The starting design is a nanobody of 121 residues, modelled with all three CDRs and part of its framework against a MoaD/ThiS family protein from a Euryarchaeota archaeon. All structures and binding outcomes described here come from computation, not experiment.

Target sequence: MGMNKLKFTLKLFASFREAFGNSSVEYEMPEGSTAGDLVEEVLTTFPSLERFRGHVVVTINKQSVSPEIKVEEGDEVSILPPVSGG

Starting design: QVQLVESGGGSVQAGGSLRLSCAASGYIFDIRYMAWFRQAPGKGDERVAVIYTRIGRANYADSVKGRFTISQDNAKNTVYLQMNSLKPEDTALYYCASYTGIGSEDSETNWGQGTQVTVSS

Residues are numbered sequentially along each chain, not by an antibody scheme. At the centre of the interface, binder Y33, V50 and Y52 gather around a hydrophobic patch formed by target M29 and P30. Binder R32, R54, I55 and R57 face an acidic helix that carries target D37, E40, E41, T44 and T45. CDR3 runs along the target strand containing Y27 and E28 and also reaches target K5, while framework residues F37, R47 and W111 meet the target's N-terminal segment.

## Round 1: Y33→F and G103→T

Together, Y33→F in CDR1 and G103→T in CDR3 seem to enhance predicted affinity over the starting design. Binder F33 keeps the ring's contacts with target M29 and P30. Binder G103 only grazes target E26, whereas threonine supplies a side chain that rests against target V25. Nearby, binder R32 and S104 gain hydrogen bonds to target Y27 and the E26 backbone respectively, and binder I102 leaves target Y27. Either mutation could be responsible, and both are carried forward.

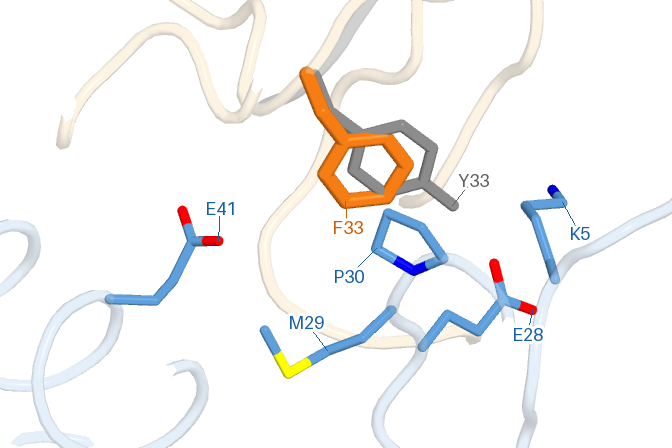
Y33→F beside target M29 and P30, with the old side chain in gray, the new one in orange and target residues in blue. In every panel, a dashed line is a polar contact in that particular model; the text counts only contacts that most of the models share.

## Round 2: R57→F

With R57→F in CDR2, predicted binding moves sharply downward from the best design so far. Binder R57 lies against target D37 and forms a salt bridge with it. Phenylalanine instead meets target E40, and binder Y52 loses its packing against target S33. Trading a charge pair for a nonpolar ring among carboxylates probably accounts for the loss. R57 stays.

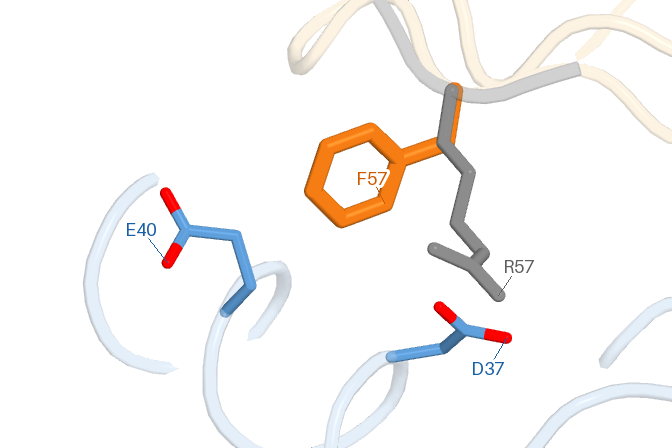
R57→F with target D37 and E40.

## Round 3: S104→N

Modelled binding strength for the S104→N variant seems lower than for the best design so far. In CDR3, binder S104 pairs backbone to backbone with target E26, makes another hydrogen bond to that backbone, and touches target E26 and E28. Asparagine preserves the pairing but loses the additional bond and the E28 contact. The short hydroxyl side chain appears to fit the strand better than a longer amide, and serine is retained.

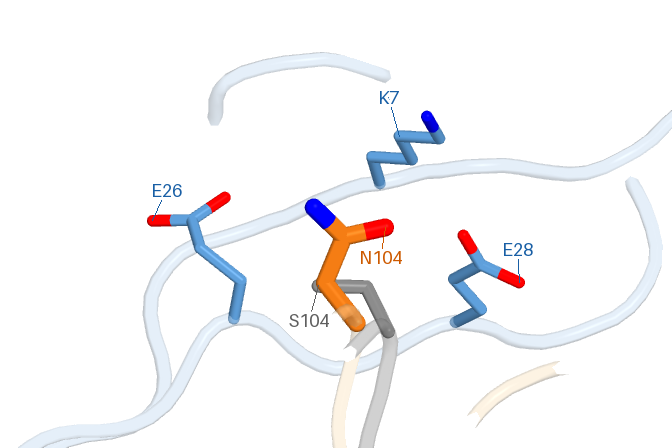
S104→N with target K7, E26 and E28.

## Round 4: R57→T

Carrying R57→T, the binder forms an interaction with the target that is predicted to be weaker than that of the best design so far. Threonine is short and neutral, and only brushes target D37 where arginine forms a salt bridge. Two unlike replacements now point to the value of that charge pair, so the mutation is set aside.

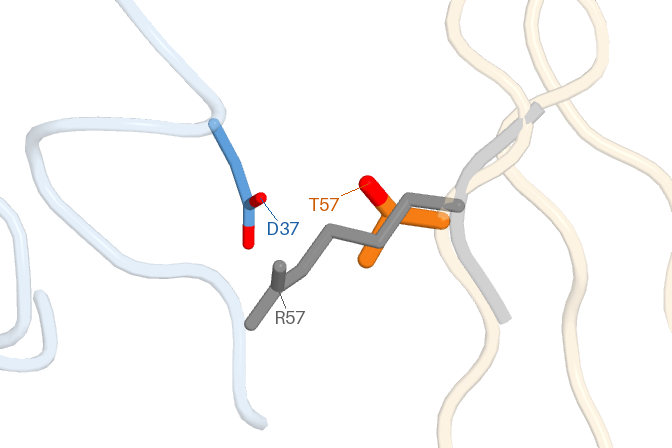
R57→T with target D37.

## Round 5: S104→D

The S104→D variant is expected to bind less strongly than the best design so far. Aspartate keeps the backbone pairing with target E26 and gains a salt bridge to target K7, while binder I102 regains target Y27. Like asparagine, however, it loses serine's additional bond to the E26 backbone, and it also brings a negative charge close to target E28. These costs seem to outweigh the new bridge, and S104 remains.

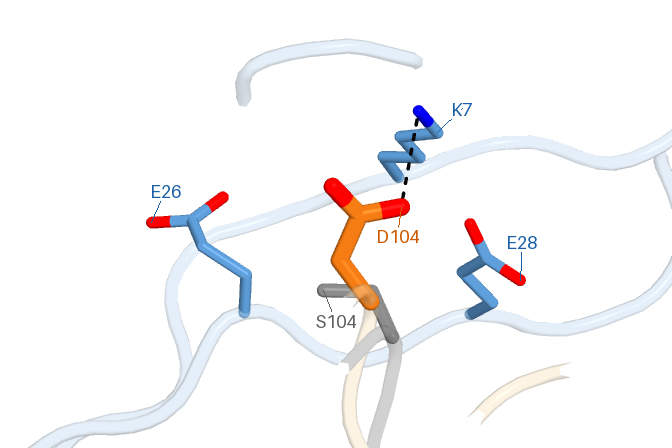
S104→D with target K7, E26 and E28.

## Round 6: R32→Y

Against the target, the R32→Y variant performs far worse in the model than the best design so far. From CDR1, binder R32 lies against and hydrogen-bonds to target Y27, bonds to the backbone of target E28, and pairs with target E41. The variant cannot be placed reliably, so its contacts are unknown. A rigid, neutral ring plausibly suits this site less than a flexible cation does. R32 is kept.

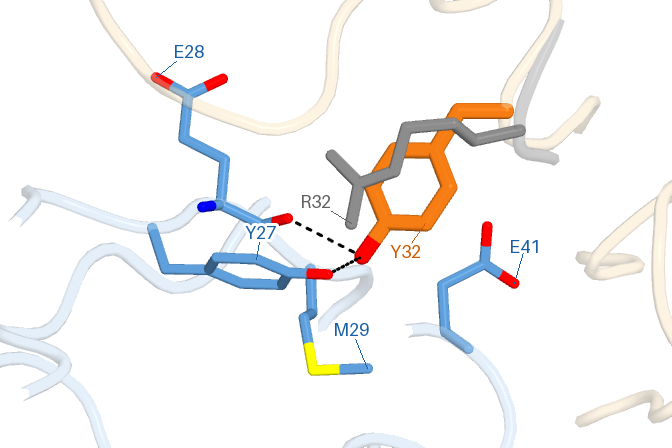
R32→Y with target Y27, E28 and E41.

## Round 7: I55→D and S107→V

Combining I55→D in CDR2 with S107→V in CDR3 seems to diminish predicted affinity greatly. In the best design so far, binder I55 leans on target E40 and binder S107 hydrogen-bonds to target E28. No dependable arrangement emerges for the variant. Aspartate may be repelled by the acidic helix, and valine has no hydroxyl to offer, but the two effects cannot be separated. Neither mutation is adopted.

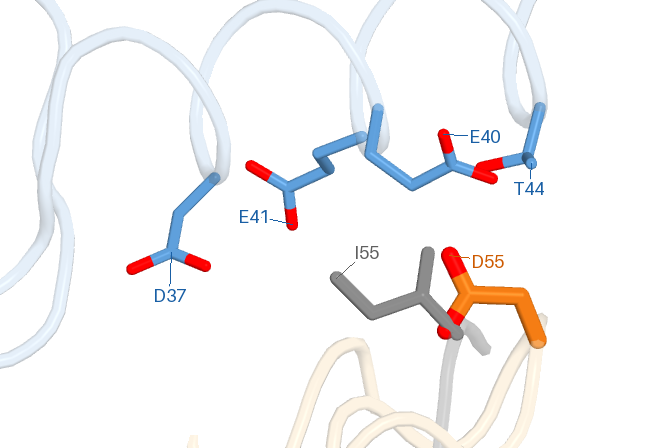
I55→D with target D37, E40, E41 and T44.

## Round 8: F33→I

F33→I sends computed binding steeply downward from the best design so far. Binder F33 covers target M29 and P30 in the middle of the interface, and with isoleucine the model finds no convincing binding mode. Since both residues are hydrophobic, the size or flat shape of the ring probably matters. F33 stays.

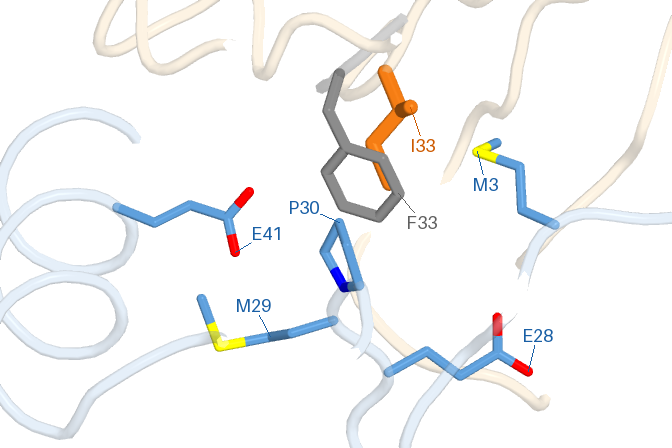
F33→I with target M3, M29 and P30.

## Round 9: T109→D

Predicted binding strength for the T109→D variant is higher than for the best design so far. In CDR3, binder T109 hydrogen-bonds to target K5; aspartate makes this a salt bridge and also touches target M3. Binder A97 and W111 gain contact with M3 as well. Matching the lysine's charge may help settle the target's N-terminal segment against the nanobody. D109 is carried forward.

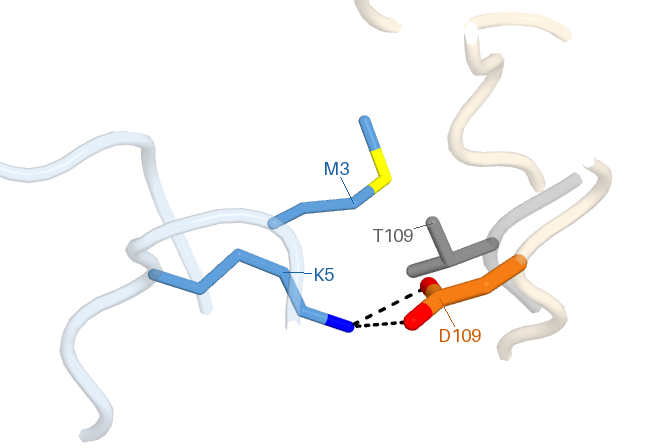
T109→D with target M3 and K5.

## Round 10: F33→Y and Y99→Q

Carrying F33→Y and Y99→Q, the binder forms a weaker modelled interaction than the best design so far. Binder F33 by now touches target M3, K5, M29 and P30, of which tyrosine retains only P30. In CDR3, glutamine preserves the hydrogen bond of binder Y99 to target E28 and its contact with target M3, but loses the packing against K5 and E28. Binder I102 also leaves target F20. Thinner packing is a likely cause, though neither mutation can be singled out. Both are dropped.

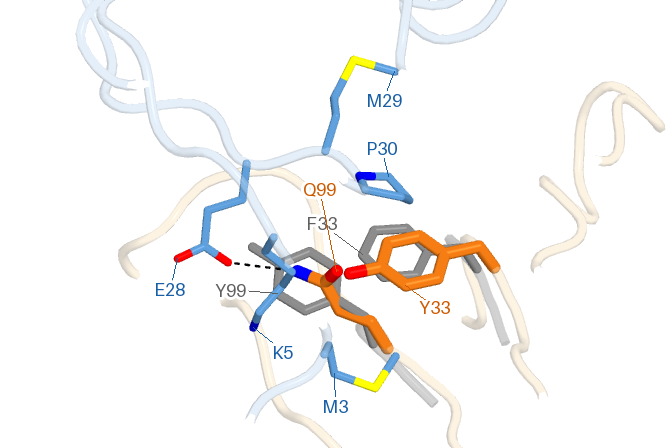
F33→Y and Y99→Q with target M3, K5, E28, M29 and P30.

## Round 11: F33→V

The F33→V variant is predicted to bind much less strongly than the best design so far. Valine reaches target P30 but gives up M3, K5 and M29, and a new contact between binder Y99 and target P30 evidently fails to compensate. As with isoleucine, a smaller, branched side chain seems unable to span the surface that the ring covers. Phenylalanine is retained.

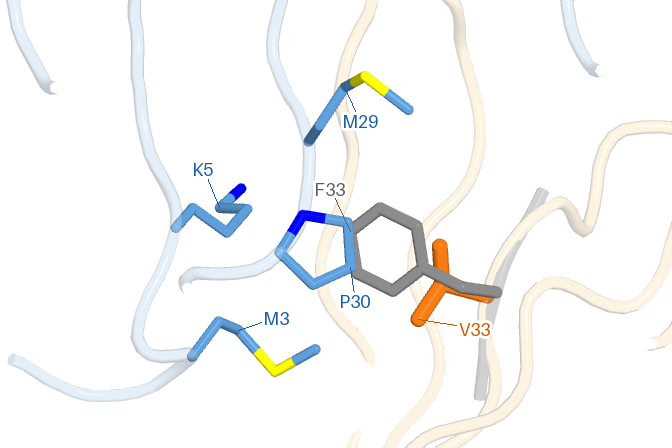
F33→V with target M3, K5, M29 and P30.

## Round 12: Y99→R

In the prediction, the Y99→R variant fares far worse against the target than the best design so far. Binder Y99 sits among target M3, K5 and E28 and hydrogen-bonds to the last. Arginine could in principle pair with E28, but it removes the ring and may put positive charge near K5. This remains conjecture because the variant's placement is uncertain. Y99 remains.

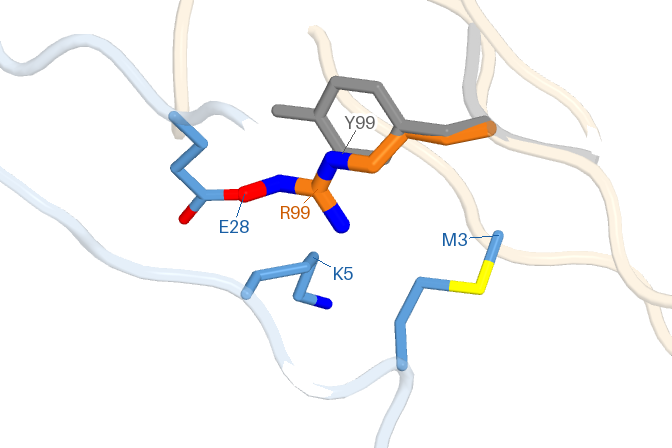
Y99→R with target M3, K5 and E28.

## Round 13: Y52→G and N59→G

The CDR2 mutations Y52→G and N59→G seem to cut computed affinity severely. In the best design so far, binder Y52 contacts target M29, P30, S33 and D37 and hydrogen-bonds to S33, while binder N59 only skims target G32. Neither glycine holds a lasting contact, and binder R32 loses its hydrogen bond to target Y27. The missing tyrosine is the more obvious loss, but its effect is not isolated, and the glycines may also loosen the loop. Both are discarded.

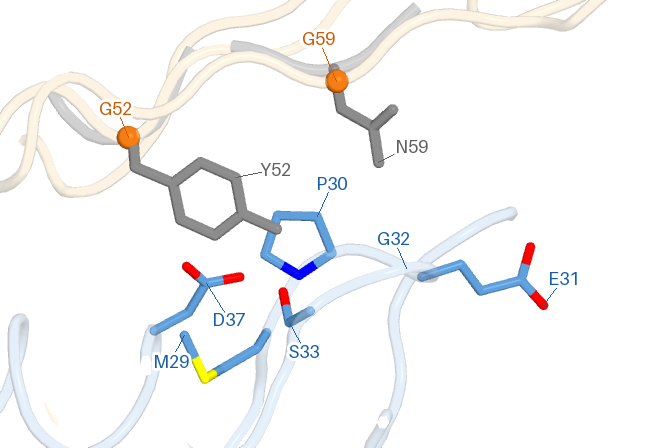
Y52→G and N59→G with target M29, P30, G32, S33 and D37.

## Round 14: R32→K

With R32→K, predicted binding moves in neither direction to any clear degree. Lysine keeps the hydrogen bond to target Y27 but loses arginine's other contacts, including the salt bridge to target E41. Meanwhile binder R54 gains contact with target T44, and binder I102 with target T45. These gains may compensate, or a flexible positive side chain may suffice here; the contacts do not settle the matter. The best design so far keeps R32.

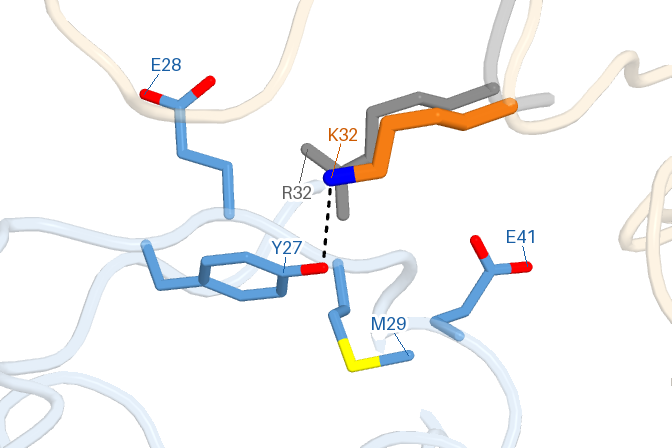
R32→K with target Y27, E28 and E41.

## Round 15: Y52→I

Computed binding strength for the Y52→I variant seems higher than for the best design so far. Isoleucine keeps target P30 and gains E41, while giving up M29, D37 and S33, hydrogen bond included. Binder I55 takes up contact with target D37. The contacts alone do not explain the gain, but they suggest that a compact hydrophobic side chain can do without the ring and hydroxyl. I52 is carried forward.

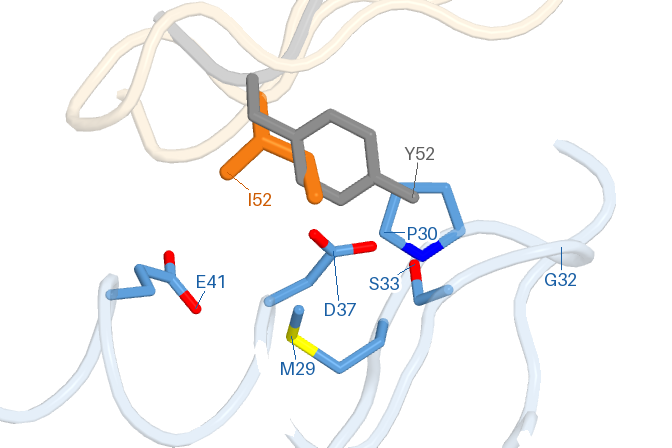
Y52→I with target M29, P30, S33, D37 and E41.

## Round 16: V50→L

Carrying V50→L in CDR2, the binder is expected to hold the target more weakly than the best design so far does. Both side chains touch target P30, so the differences lie elsewhere. Binder F33 loses target M3 and binder R47 loses its hydrogen bond to the backbone of target E31, although binder R54 gains target T44. The larger leucine may nudge neighbouring contacts apart. V50 stays.

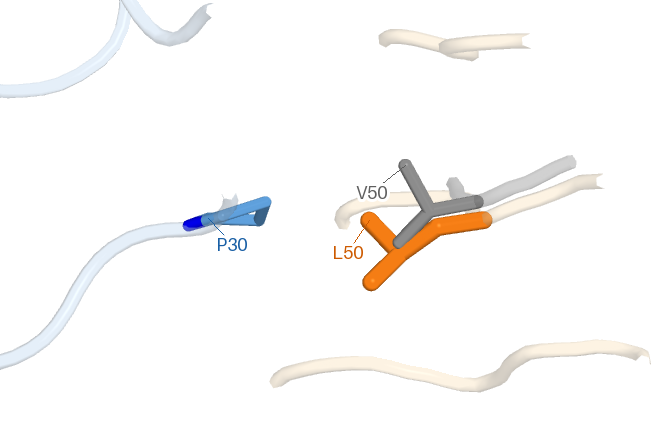
V50→L with target P30.

## Round 17: I52→L

The I52→L variant is predicted to bind more strongly than the best design so far. Leucine retains target P30 and exchanges E41 for M29 and D37, while binder R32 now nestles against target E41. Moving the branch one carbon farther from the backbone probably improves the fit at the same side-chain size. L52 is adopted.

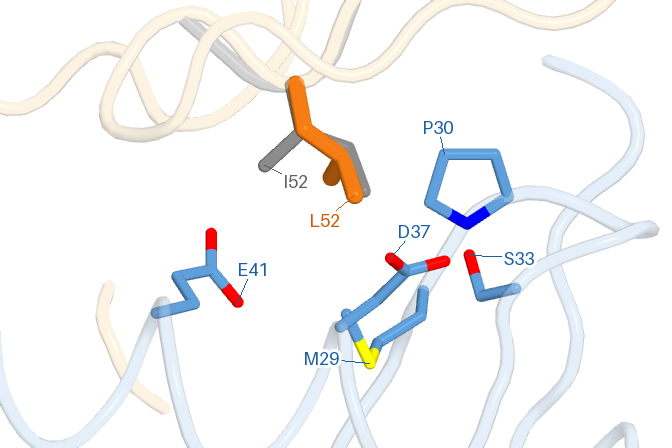
I52→L with target M29, P30, D37 and E41.

## The resulting design

The best design overall is that of round 17, which differs from the start by Y33→F, Y52→L, G103→T and T109→D. It is predicted to bind far better than the starting design, and its interface is modelled with confidence.

Final design: QVQLVESGGGSVQAGGSLRLSCAASGYIFDIRFMAWFRQAPGKGDERVAVILTRIGRANYADSVKGRFTISQDNAKNTVYLQMNSLKPEDTALYYCASYTGITSEDSEDNWGQGTQVTVSS

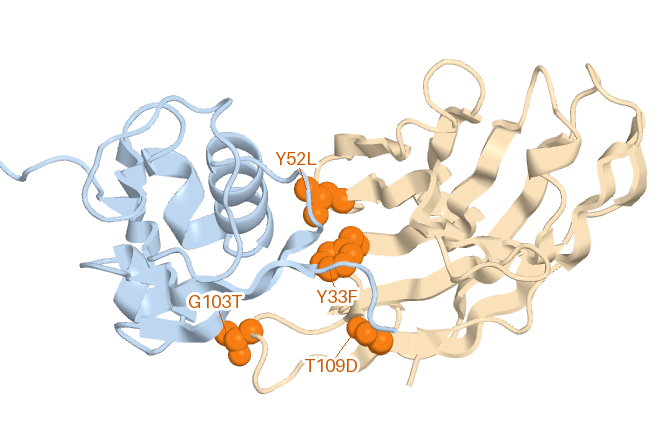
The whole final complex, with the target in pale blue, the binder in pale orange and the side chains that differ from the start as orange spheres.

## What the target wants from a binder

Around target M29 and P30, the predictions favor hydrophobic side chains of particular shapes. Binder position 33 does best with a ring, although phenylalanine's advantage over tyrosine is never tested alone. At binder position 52, leucine surpasses isoleucine, which surpasses tyrosine, while at position 50 valine is preferred to leucine.

Facing the acidic helix, they favor positive charge, with arginine at binder position 57 and arginine or lysine at 32. Near target M3 and K5, they favor binder Y99 and an aspartate at 109. Along the target strand, binder S104 supplies a small hydrogen-bonding side chain, next to a T103 whose separate contribution is unknown.

The same predictions argue against isoleucine or valine at binder position 33, tyrosine at 32, neutral replacements at 57, arginine at 99, and asparagine or aspartate at 104. They also disfavor glycines at 52 and 59, and aspartate at 55 with valine at 107, each tested only as a pair. A new salt bridge seems to help when it preserves existing interactions and keeps clear of like charges.